# A nanobody against a bacterial heme NO-binding domain

The surface this nanobody covers has two parts: helices that mix acidic and hydrophobic side chains, and a neighbouring loop that offers backbone groups and small hydroxyls. It belongs to a bacterial heme NO-binding domain-containing protein.

Target sequence: MKGVIFVEFMELVESRMGLDMLDRIIGEADLPNDGAYTSVGTYDHAELVRMVTALSNATGVSTPQLILMFGEHLFTRFSVGYPALFVEAHNTFEFLERIDGVIHVEVRKLYPDAELPSLSCTRPAPGELELLYRSPRGFADLAEGLINGCIRHFGEAITVVRTNLEKEGNMHRARFQLAHANP

Starting nanobody: QVQLQESGGGLVQAGGSLRLSCTTSGFTSSLKALSWFRQAPGEEREFVGAINARGGKTYYADSVKGRFTISRDNAKNTFYLQMNSLKTEDTAVYYCAATSRGFYGSDLEERYDYWGQGTQVTVSS

The predicted pose of the binder on its target:
């Protein structure tokens, strides 16, 4: 997992809950680098899970809900920080269809060792989009948060239904069914 | 208010050594990280290395790893950049920077609230 994800999470905790809360979750997470993440570094995703678990214990908010909220925030941060990746998509469905074939390709040019989920899209009907999430990491809550952030970014009335699927080997899978609420 | 002052810059031959100092003053007890950045003419400022005030842990850019060492003198409120095996590409203005924000993202210059004026290091061939 790229260090920019860890930096954005820690910045969100500091800005929303203060430095004392951030120091608490770093201490409780027992991180090998004591929270010294660089934006360009690569780290085990389990370290993020440990920080989110510490935050869940401190706040009483569930780990899935915290990861979902983080995903929503992270989309906004990416839209501001990497605007060139957003220029050619005019709506939620167009953007989500570009993730695997365009956005992840550009990310791998910058970070050749990046581990990125697969997000294959189909259009079952007009006003509907289906995404198949596949990753060795079980971060479907983060993907849902990012999708929700995308919907908010384009200001569209789209419903999201997530179905967790059985693993294929070590691959976690989820289906996201998106539909315009009133086409 | 925190103030930073670099010293120890100068001219040195390739393969030589130089030690830079950064003296801190003001509300230094609130500092979480101190870093060194450098800027060559016509280039963007680049990260060199950082020290975490909490645990004294250090981190270095790959281009200087193994050649440069950051240390601190608790009694003098001073941090050092020891530069060994200097190369002509190390020629730059070196800046000391500090932050009272969290110690993550130490390689990002926008996270640093306080900056020195810089000191010139010139490595001749």
């Amino acid at each position: 997992m790229k260090g920019v994800i860890f930096v954005e999470f820690m910045e969100l905790v500091e800005s929303r809950m203060g430095l004392d809360m951030l120091d608490r979750i770093i201490g409780e997470a027992d991180l090998p680098n004591d929270g010294a993440y660089t934006s360009v570094g690569t780290y085990d995703h389990a370290e993020l899970v440990r920080m989110v678990t510490a935050l869940s214990n401190a706040t009483g908010v569930s780990t899935p809900q915290l990861i979902l909220m983080f995903g929503e925030h992270l989309f906004t941060r990416f839209s501001v920080g990497y605007p060139a990746l957003f220029v050619e998509a005019h709506n939620t469905f167009e953007f989500l269809e570009r993730i695997d074939g365009v956005i992840h390709v550009e990310v791998r040019k910058l970070y050749p060792d990046a581990e990125l989920p697969s997000l294959s899209c189909t259009r079952p009907a007009p006003g509907e989009l289906e995404l198949l999430y596949r990753s060795p990491r079980g971060f479907a809550d983060l993907a849902e948060g990012l999708i929700n952030g995308c919907i908010r970014h384009f200001g569209e009335a789209i419903t999201v239904v997530r179905t967790n699927l059985e693993k294929e080997g070590n691959m976690h899978r989820a289906r996201f069914q998106l539909a315009h609420a009133n086409p | 208010q925190v103030q930073l002052q670099e010293s120890g810059g100068g001219l040195v031959q390739a393969g030589g050594s130089l030690r830079l100092s950064c003296t801190t003053s003001g509300f230094t007890s609130s500092l979480k990280a101190l870093s060194w950045f450098r800027q060559a003419p016509g280039e963007e400022r680049e990260f060199v290395g950082a020290i975490n005030a909490r645990g004294g842990k250090t981190y270095y850019a790959d281009s200087v790893k193994g050649r440069f060492t950051i240390s601190r003198d608790n009694a003098k409120n001073t941090f050092y950049l020891q530069m060994n095996s200097l190369k002509t590409e190390d020629t730059a203005v070196y800046y000391c920077a500090a932050t009272s924000r969290g110690f993550y993202g130490s390689d990002l210059e926008e996270r640093y609230d306080y900056w020195g004026q810089g000191t010139q290091v010139t490595v001749s061939s």

Every structure and outcome here is computed rather than measured. Numbering runs sequentially along each chain, without an antibody scheme. Each round makes replacements in the nanobody and is compared with the working design, the best so far.

## CDR3 across the loop and helices

Does changing Asp107 to Glu and Leu108 to Asn improve complementarity with the target? No, predicted binding worsens. Asp107 rests against the target's Thr38 and Ser39, hydrogen bonding to both the backbone and side chain of that serine. The longer Glu keeps the Thr38 contact but only the backbone bond, while Asn108 gives up most of leucine's contact with Ser39.

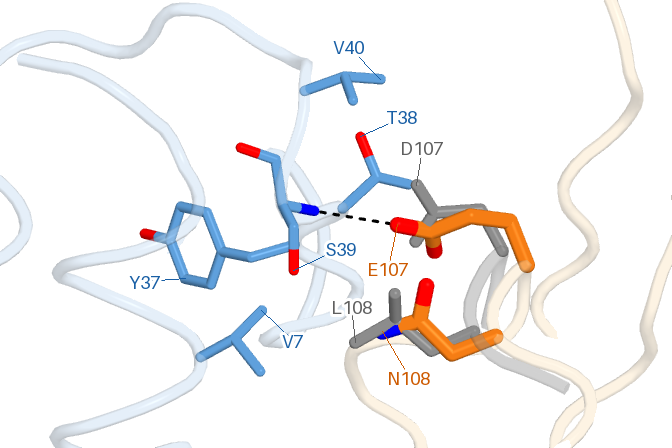
Asp107 to Glu and Leu108 to Asn, with old side chains gray, new ones orange, and target residues, including Thr38 and Ser39, blue. Only one of the repeated predictions is pictured each time, with dashes for its possible hydrogen bonds; the description keeps to bonds found in a majority of the models.

How is predicted binding affected by Asp107 to Asn? Very negatively. The variant has no reliable pose to inspect. Since Asn is about the size of Asp, the charge or the pair of hydrogen-bond-accepting oxygens probably matters beside the target's Ser39.

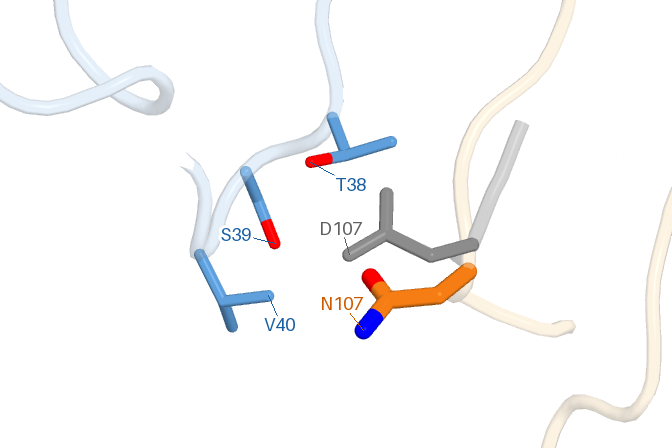
Asp107 to Asn, laid onto the earlier design's pose, with target Thr38, Ser39 and Val40.

After Leu108 to Asn alone, how well does this nanobody bind? Probably far less well than before. Leucine's packing against target Ser39 may help seat CDR3, but the variant cannot be placed with confidence. The contacts do not explain why the same replacement costs less alongside Glu107.

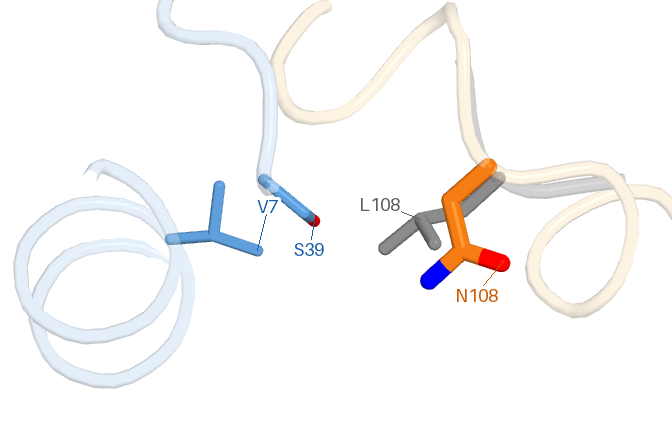
Leu108 to Asn, with target Val7 and Ser39.

Hypothetically, would Tyr104 to Arg make binding worse or better? Much worse, by prediction. The tyrosine lies against the target's Val7, Met10, Glu11 and Leu22 and hydrogen bonds to Glu14 and the Glu11 backbone. Arginine might seem suited to those acids, yet no dependable pose emerges.

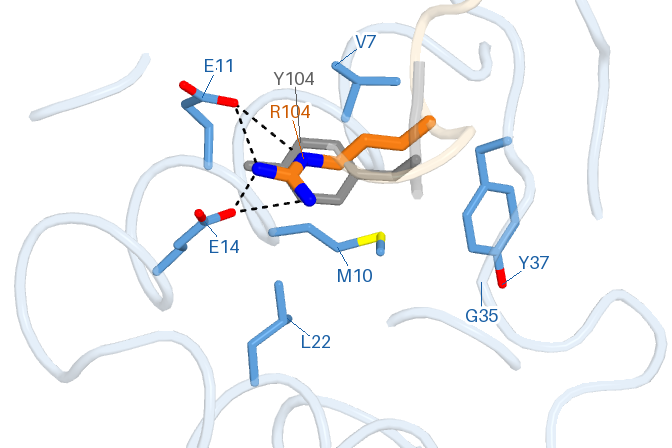
Tyr104 to Arg, with target Val7, Met10, Glu11, Glu14 and Leu22.

## Around the target's Thr38 and Asp23

Suppose we claim that Gly55 to Asn with Ser106 to Ile makes a better binder: agree or disagree? Agree, it is predicted to bind better, and both replacements stay. Asn55 in CDR2 brushes target Asp34, where glycine makes no lasting contact. Ile106 packs against target Thr38, which serine only grazes, and the nanobody's Tyr104 adds packing against Glu14. A branched hydrocarbon plausibly suits threonine's methyl group, but the credit belongs to the pair.

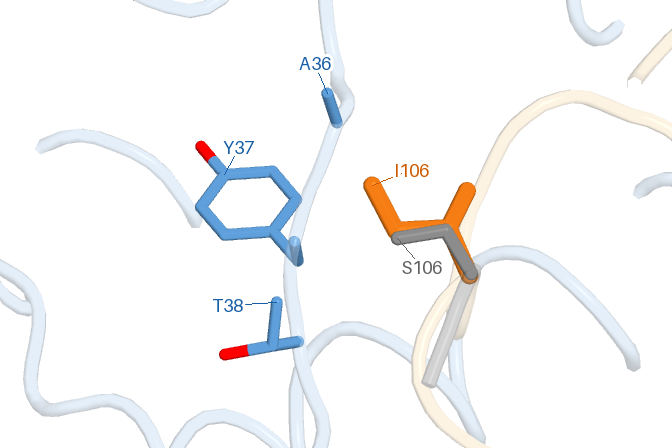
Ser106 to Ile, with target Ala36, Tyr37 and Thr38.

Does the Lys32 to Arg variant hold the target more tightly? Seemingly yes, as modelled, and it becomes the working design. This CDR1 position keeps its contact with target Leu19 and gains a salt bridge to Asp23. The charge is unchanged, so arginine's longer reach and broader tip are the likely advantage.

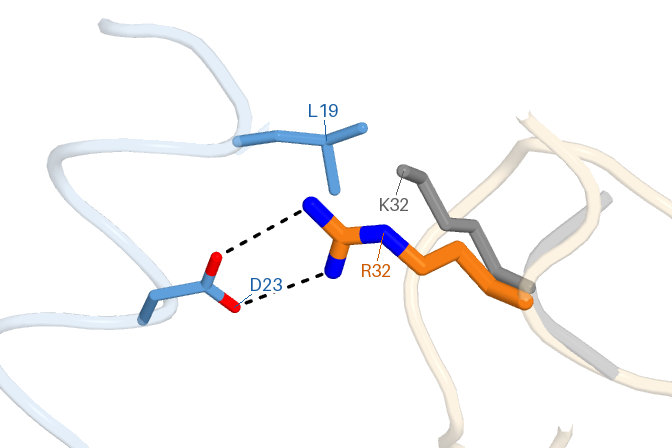
Lys32 to Arg, with target Leu19 and Asp23.

Does Arg32 to Thr with Asp107 to Gly improve the fit? No, predicted binding worsens sharply. Threonine loses the bridge to target Asp23 and hardly reaches Leu19, while glycine lets go of Thr38 and Ser39. The nanobody's Tyr59 gains a contact with target Asn33, apparently too little to compensate.

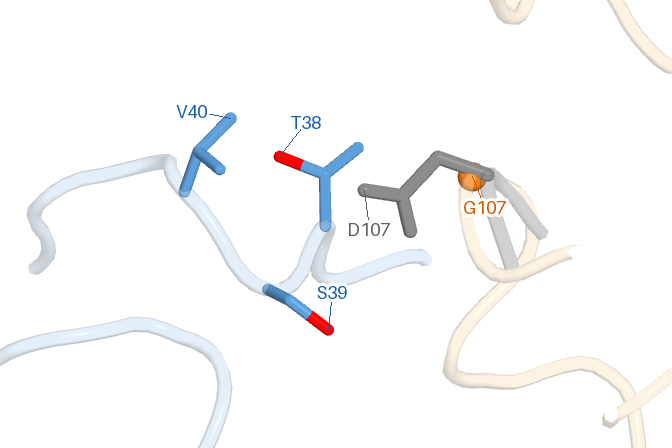
Asp107 to Gly, with target Thr38, Ser39 and Val40.

## The helical face

How is modelled binding affected by Tyr104 to Arg in the present working design? Very negatively, and this time there is a pose to read. Arginine forms salt bridges with target Glu11 and Glu14 and still touches Met10, but loses Val7 and Leu22. The ring's hydrophobic coverage seems worth more than the charge pairs.

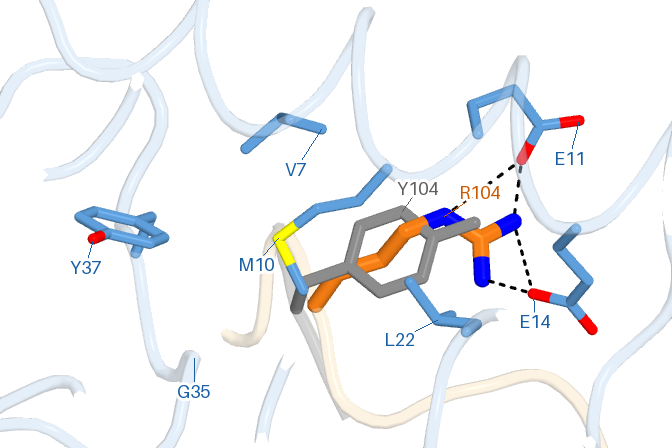
Tyr104 to Arg, with target Val7, Met10, Glu11, Glu14 and Leu22.

After Tyr104 to Glu, how well should the nanobody bind? Probably far less well. Glutamate still touches target Val7, Met10 and Glu11, but loses Leu22 and puts a negative charge beside Glu14. Elsewhere, the nanobody's Arg111 gains a bridge to Glu11 and its Arg54 loses one to Asp23. With both charges faring badly, the missing ring is the likely common cause.

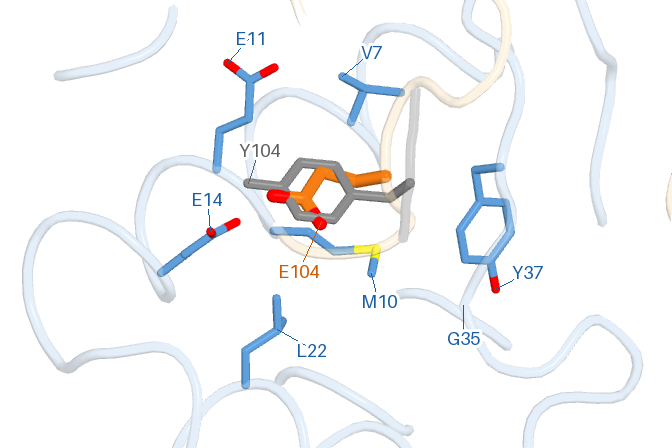
Tyr104 to Glu, with target Val7, Met10, Glu11, Glu14 and Leu22.

Would Gly102 to Arg make binding worse or better? Far worse, in the prediction. Glycine's backbone hydrogen bond to target Glu14 disappears, and arginine instead lies along Leu19, Leu22 and Ile26 and pairs with Asp23 and Asp34. Meanwhile the nanobody's Arg54 and Lys57 lose their bridges to those same acids, and its Tyr59 loses a bond to the Asn33 backbone. The newcomer may be taking partners from CDR2.

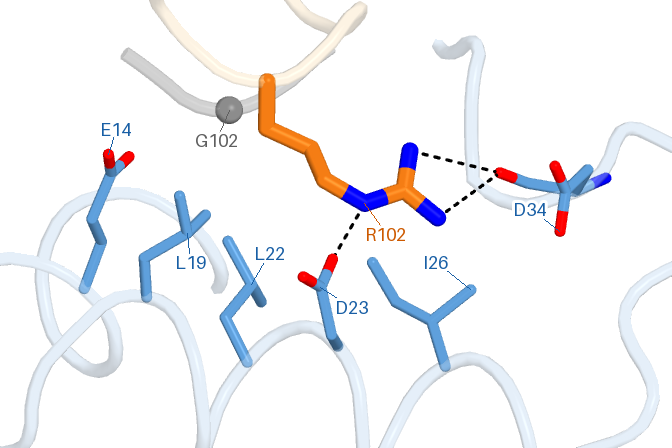
Gly102 to Arg, with target Glu14, Leu19, Leu22, Asp23, Ile26 and Asp34.

## CDR1 and the length of CDR3

Ala33 to Gly makes a better binder: agree or disagree? Agree, computed binding improves, and Gly33 is carried forward. Neither residue makes lasting contact with the target, but the nanobody's Asn55 now hydrogen bonds to Asp34, its Tyr59 meets Asn33, and its Ile106 reaches Ala36. Removing a methyl group may let the binding loops settle closer.

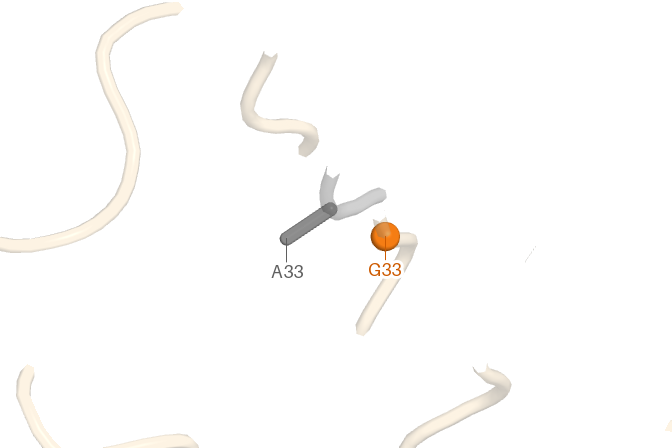
Ala33 to Gly, with no target residue near enough to draw.

With Phe103 to Leu and Asp107 to Val, does the nanobody hold on more tightly? Seemingly not; its predicted grip loosens greatly, and its pose becomes uncertain. Leucine replaces the ring that rests on target Ala36, and valine's side chain cannot hydrogen bond to Ser39. We cannot divide the loss between them.

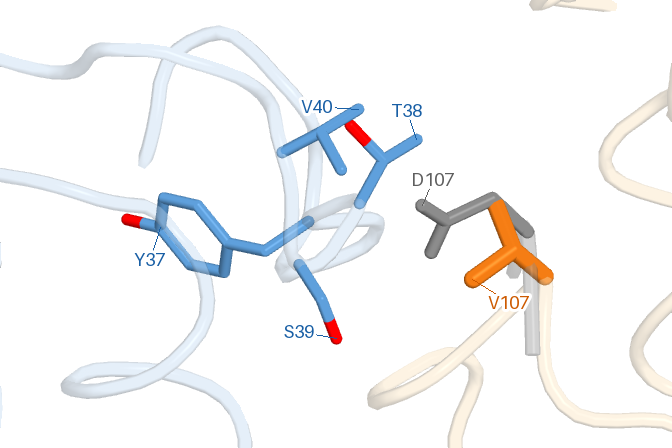
Asp107 to Val, with target Tyr37, Thr38, Ser39 and Val40.

Does Asp107 to Ile with Arg111 to Ile improve complementarity? No, modelled binding is far worse. Ile107 touches target Thr38 but makes no bonds to Ser39, and Ile111 gives up the salt bridge to Glu14. The nanobody's Leu108 and Tyr59 also lose their packing against Ser39 and Asn33, respectively. Hydrocarbons seem poor substitutes for these polar partners.

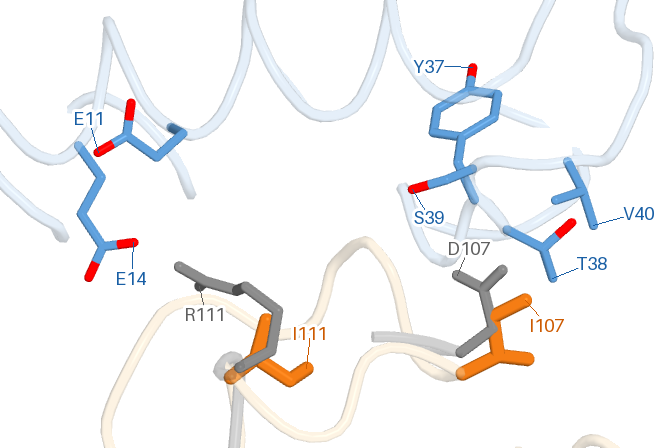
Asp107 to Ile and Arg111 to Ile, with target Glu11, Glu14, Thr38 and Ser39.

## Along the target loop and beside Leu19

How is predicted binding affected by Asn55 to Arg? It isn't, really, so Asn55 stays. A hydrogen bond to target Asp34 becomes a salt bridge with some packing. The nanobody's Lys57 already pairs with that acid, which may leave little for another positive charge to add.

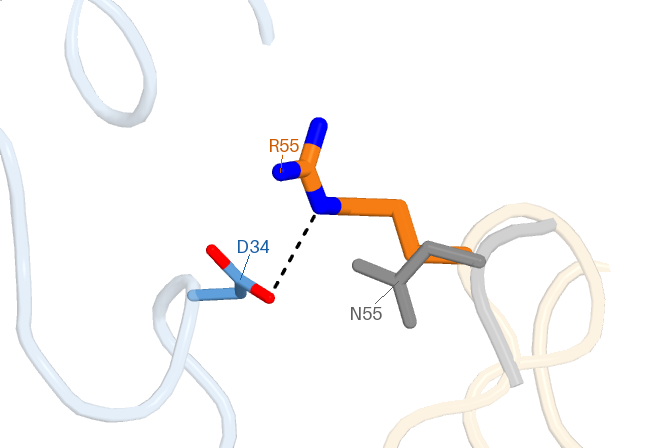
Asn55 to Arg, with target Asp34.

After Ser100 to Trp, how well is the nanobody expected to bind? About as well as before, and serine stays. Both residues merely skim target Leu19, so the large ring adds no real packing.

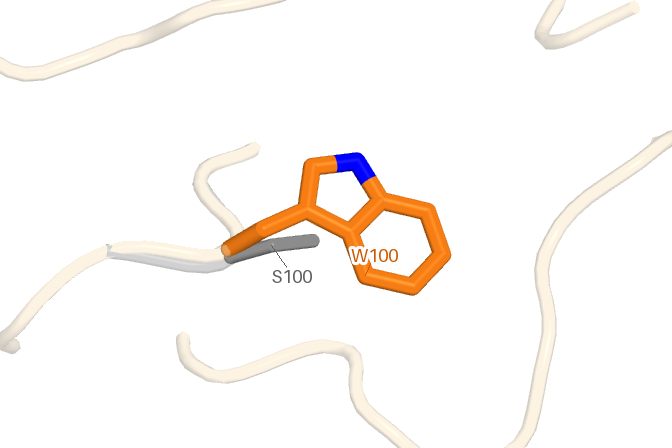
Ser100 to Trp, with no target residue near enough to draw.

Would Gly33 to Ala with Ile106 to Ala make binding worse or better? Worse, as computed. Ala106 loses isoleucine's packing against target Ala36 and Thr38, along with the backbone bond to Tyr37. The contacts that the nanobody's Asn55 and Tyr59 gain with Gly33 also vanish, so both replacements may contribute.

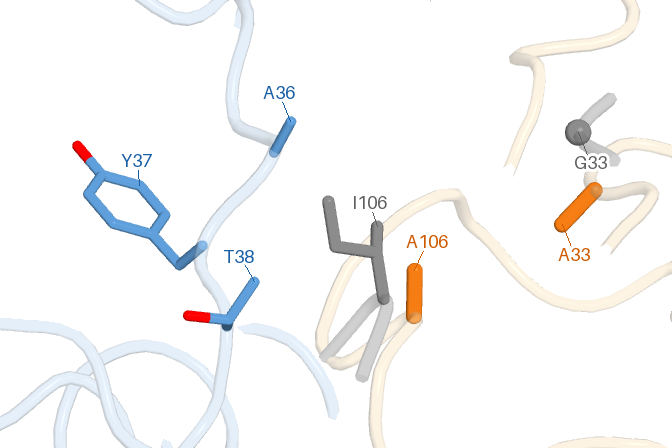
Gly33 to Ala and Ile106 to Ala, with target Ala36, Tyr37 and Thr38.

Tyr59 to Ala improves on the working design: agree or disagree? Disagree; predicted binding is about equal, and tyrosine stays. Alanine gives up packing against target Asn33 and Ala36 and a hydrogen bond to the Asn33 backbone. The contacts do not explain why that costs so little.

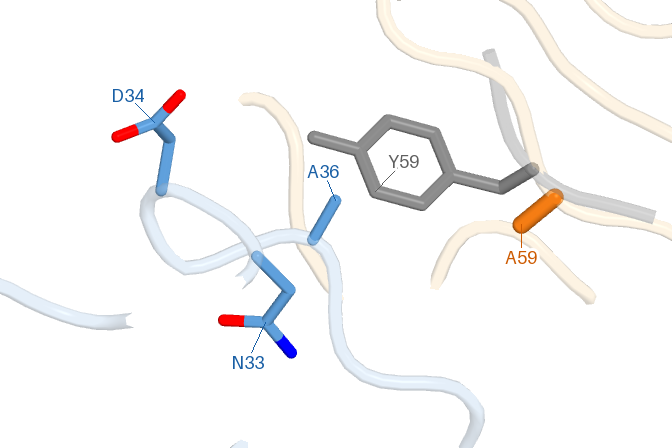
Tyr59 to Ala, with target Asn33, Asp34 and Ala36.

## The whole interface

The best design overall carries Lys32 to Arg, Ala33 to Gly, Gly55 to Asn and Ser106 to Ile. It is predicted to bind far better than the start, with a confidently modelled interface.

Its sequence: QVQLQESGGGLVQAGGSLRLSCTTSGFTSSLRGLSWFRQAPGEEREFVGAINARNGKTYYADSVKGRFTISRDNAKNTFYLQMNSLKTEDTAVYYCAATSRGFYGIDLEERYDYWGQGTQVTVSS

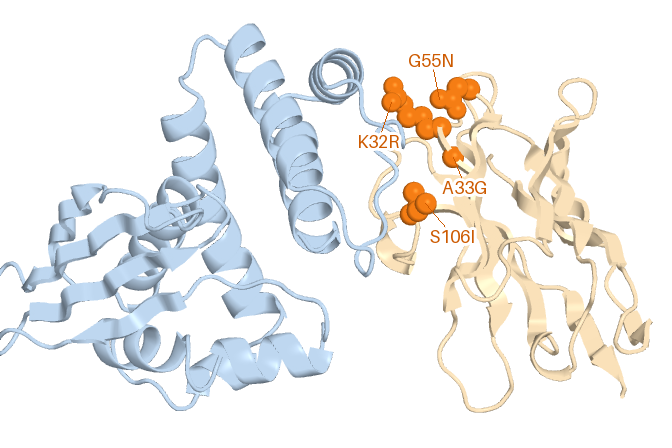
The final complex, with the target pale blue, the nanobody pale orange, and side chains that differ from the start as orange spheres.

What, then, does this target want? The predictions favor a CDR3 with aromatic Tyr104 on the helical face, short acidic Asp107 bonded to target Ser39, and hydrophobic Leu108 beside it. They also favor tiny Gly102 and probably branched Ile106, though the latter is never changed alone. Outside CDR3, they prefer Arg32 reaching target Asp23, with Gly33 next to it.

The nanobody's positions 55, 59 and 100 tolerate the replacements tried. The changes to avoid are a charge in place of the ring at 104, the loss of aspartate at 107, asparagine at 108 and arginine at 102, even when new salt bridges appear in return.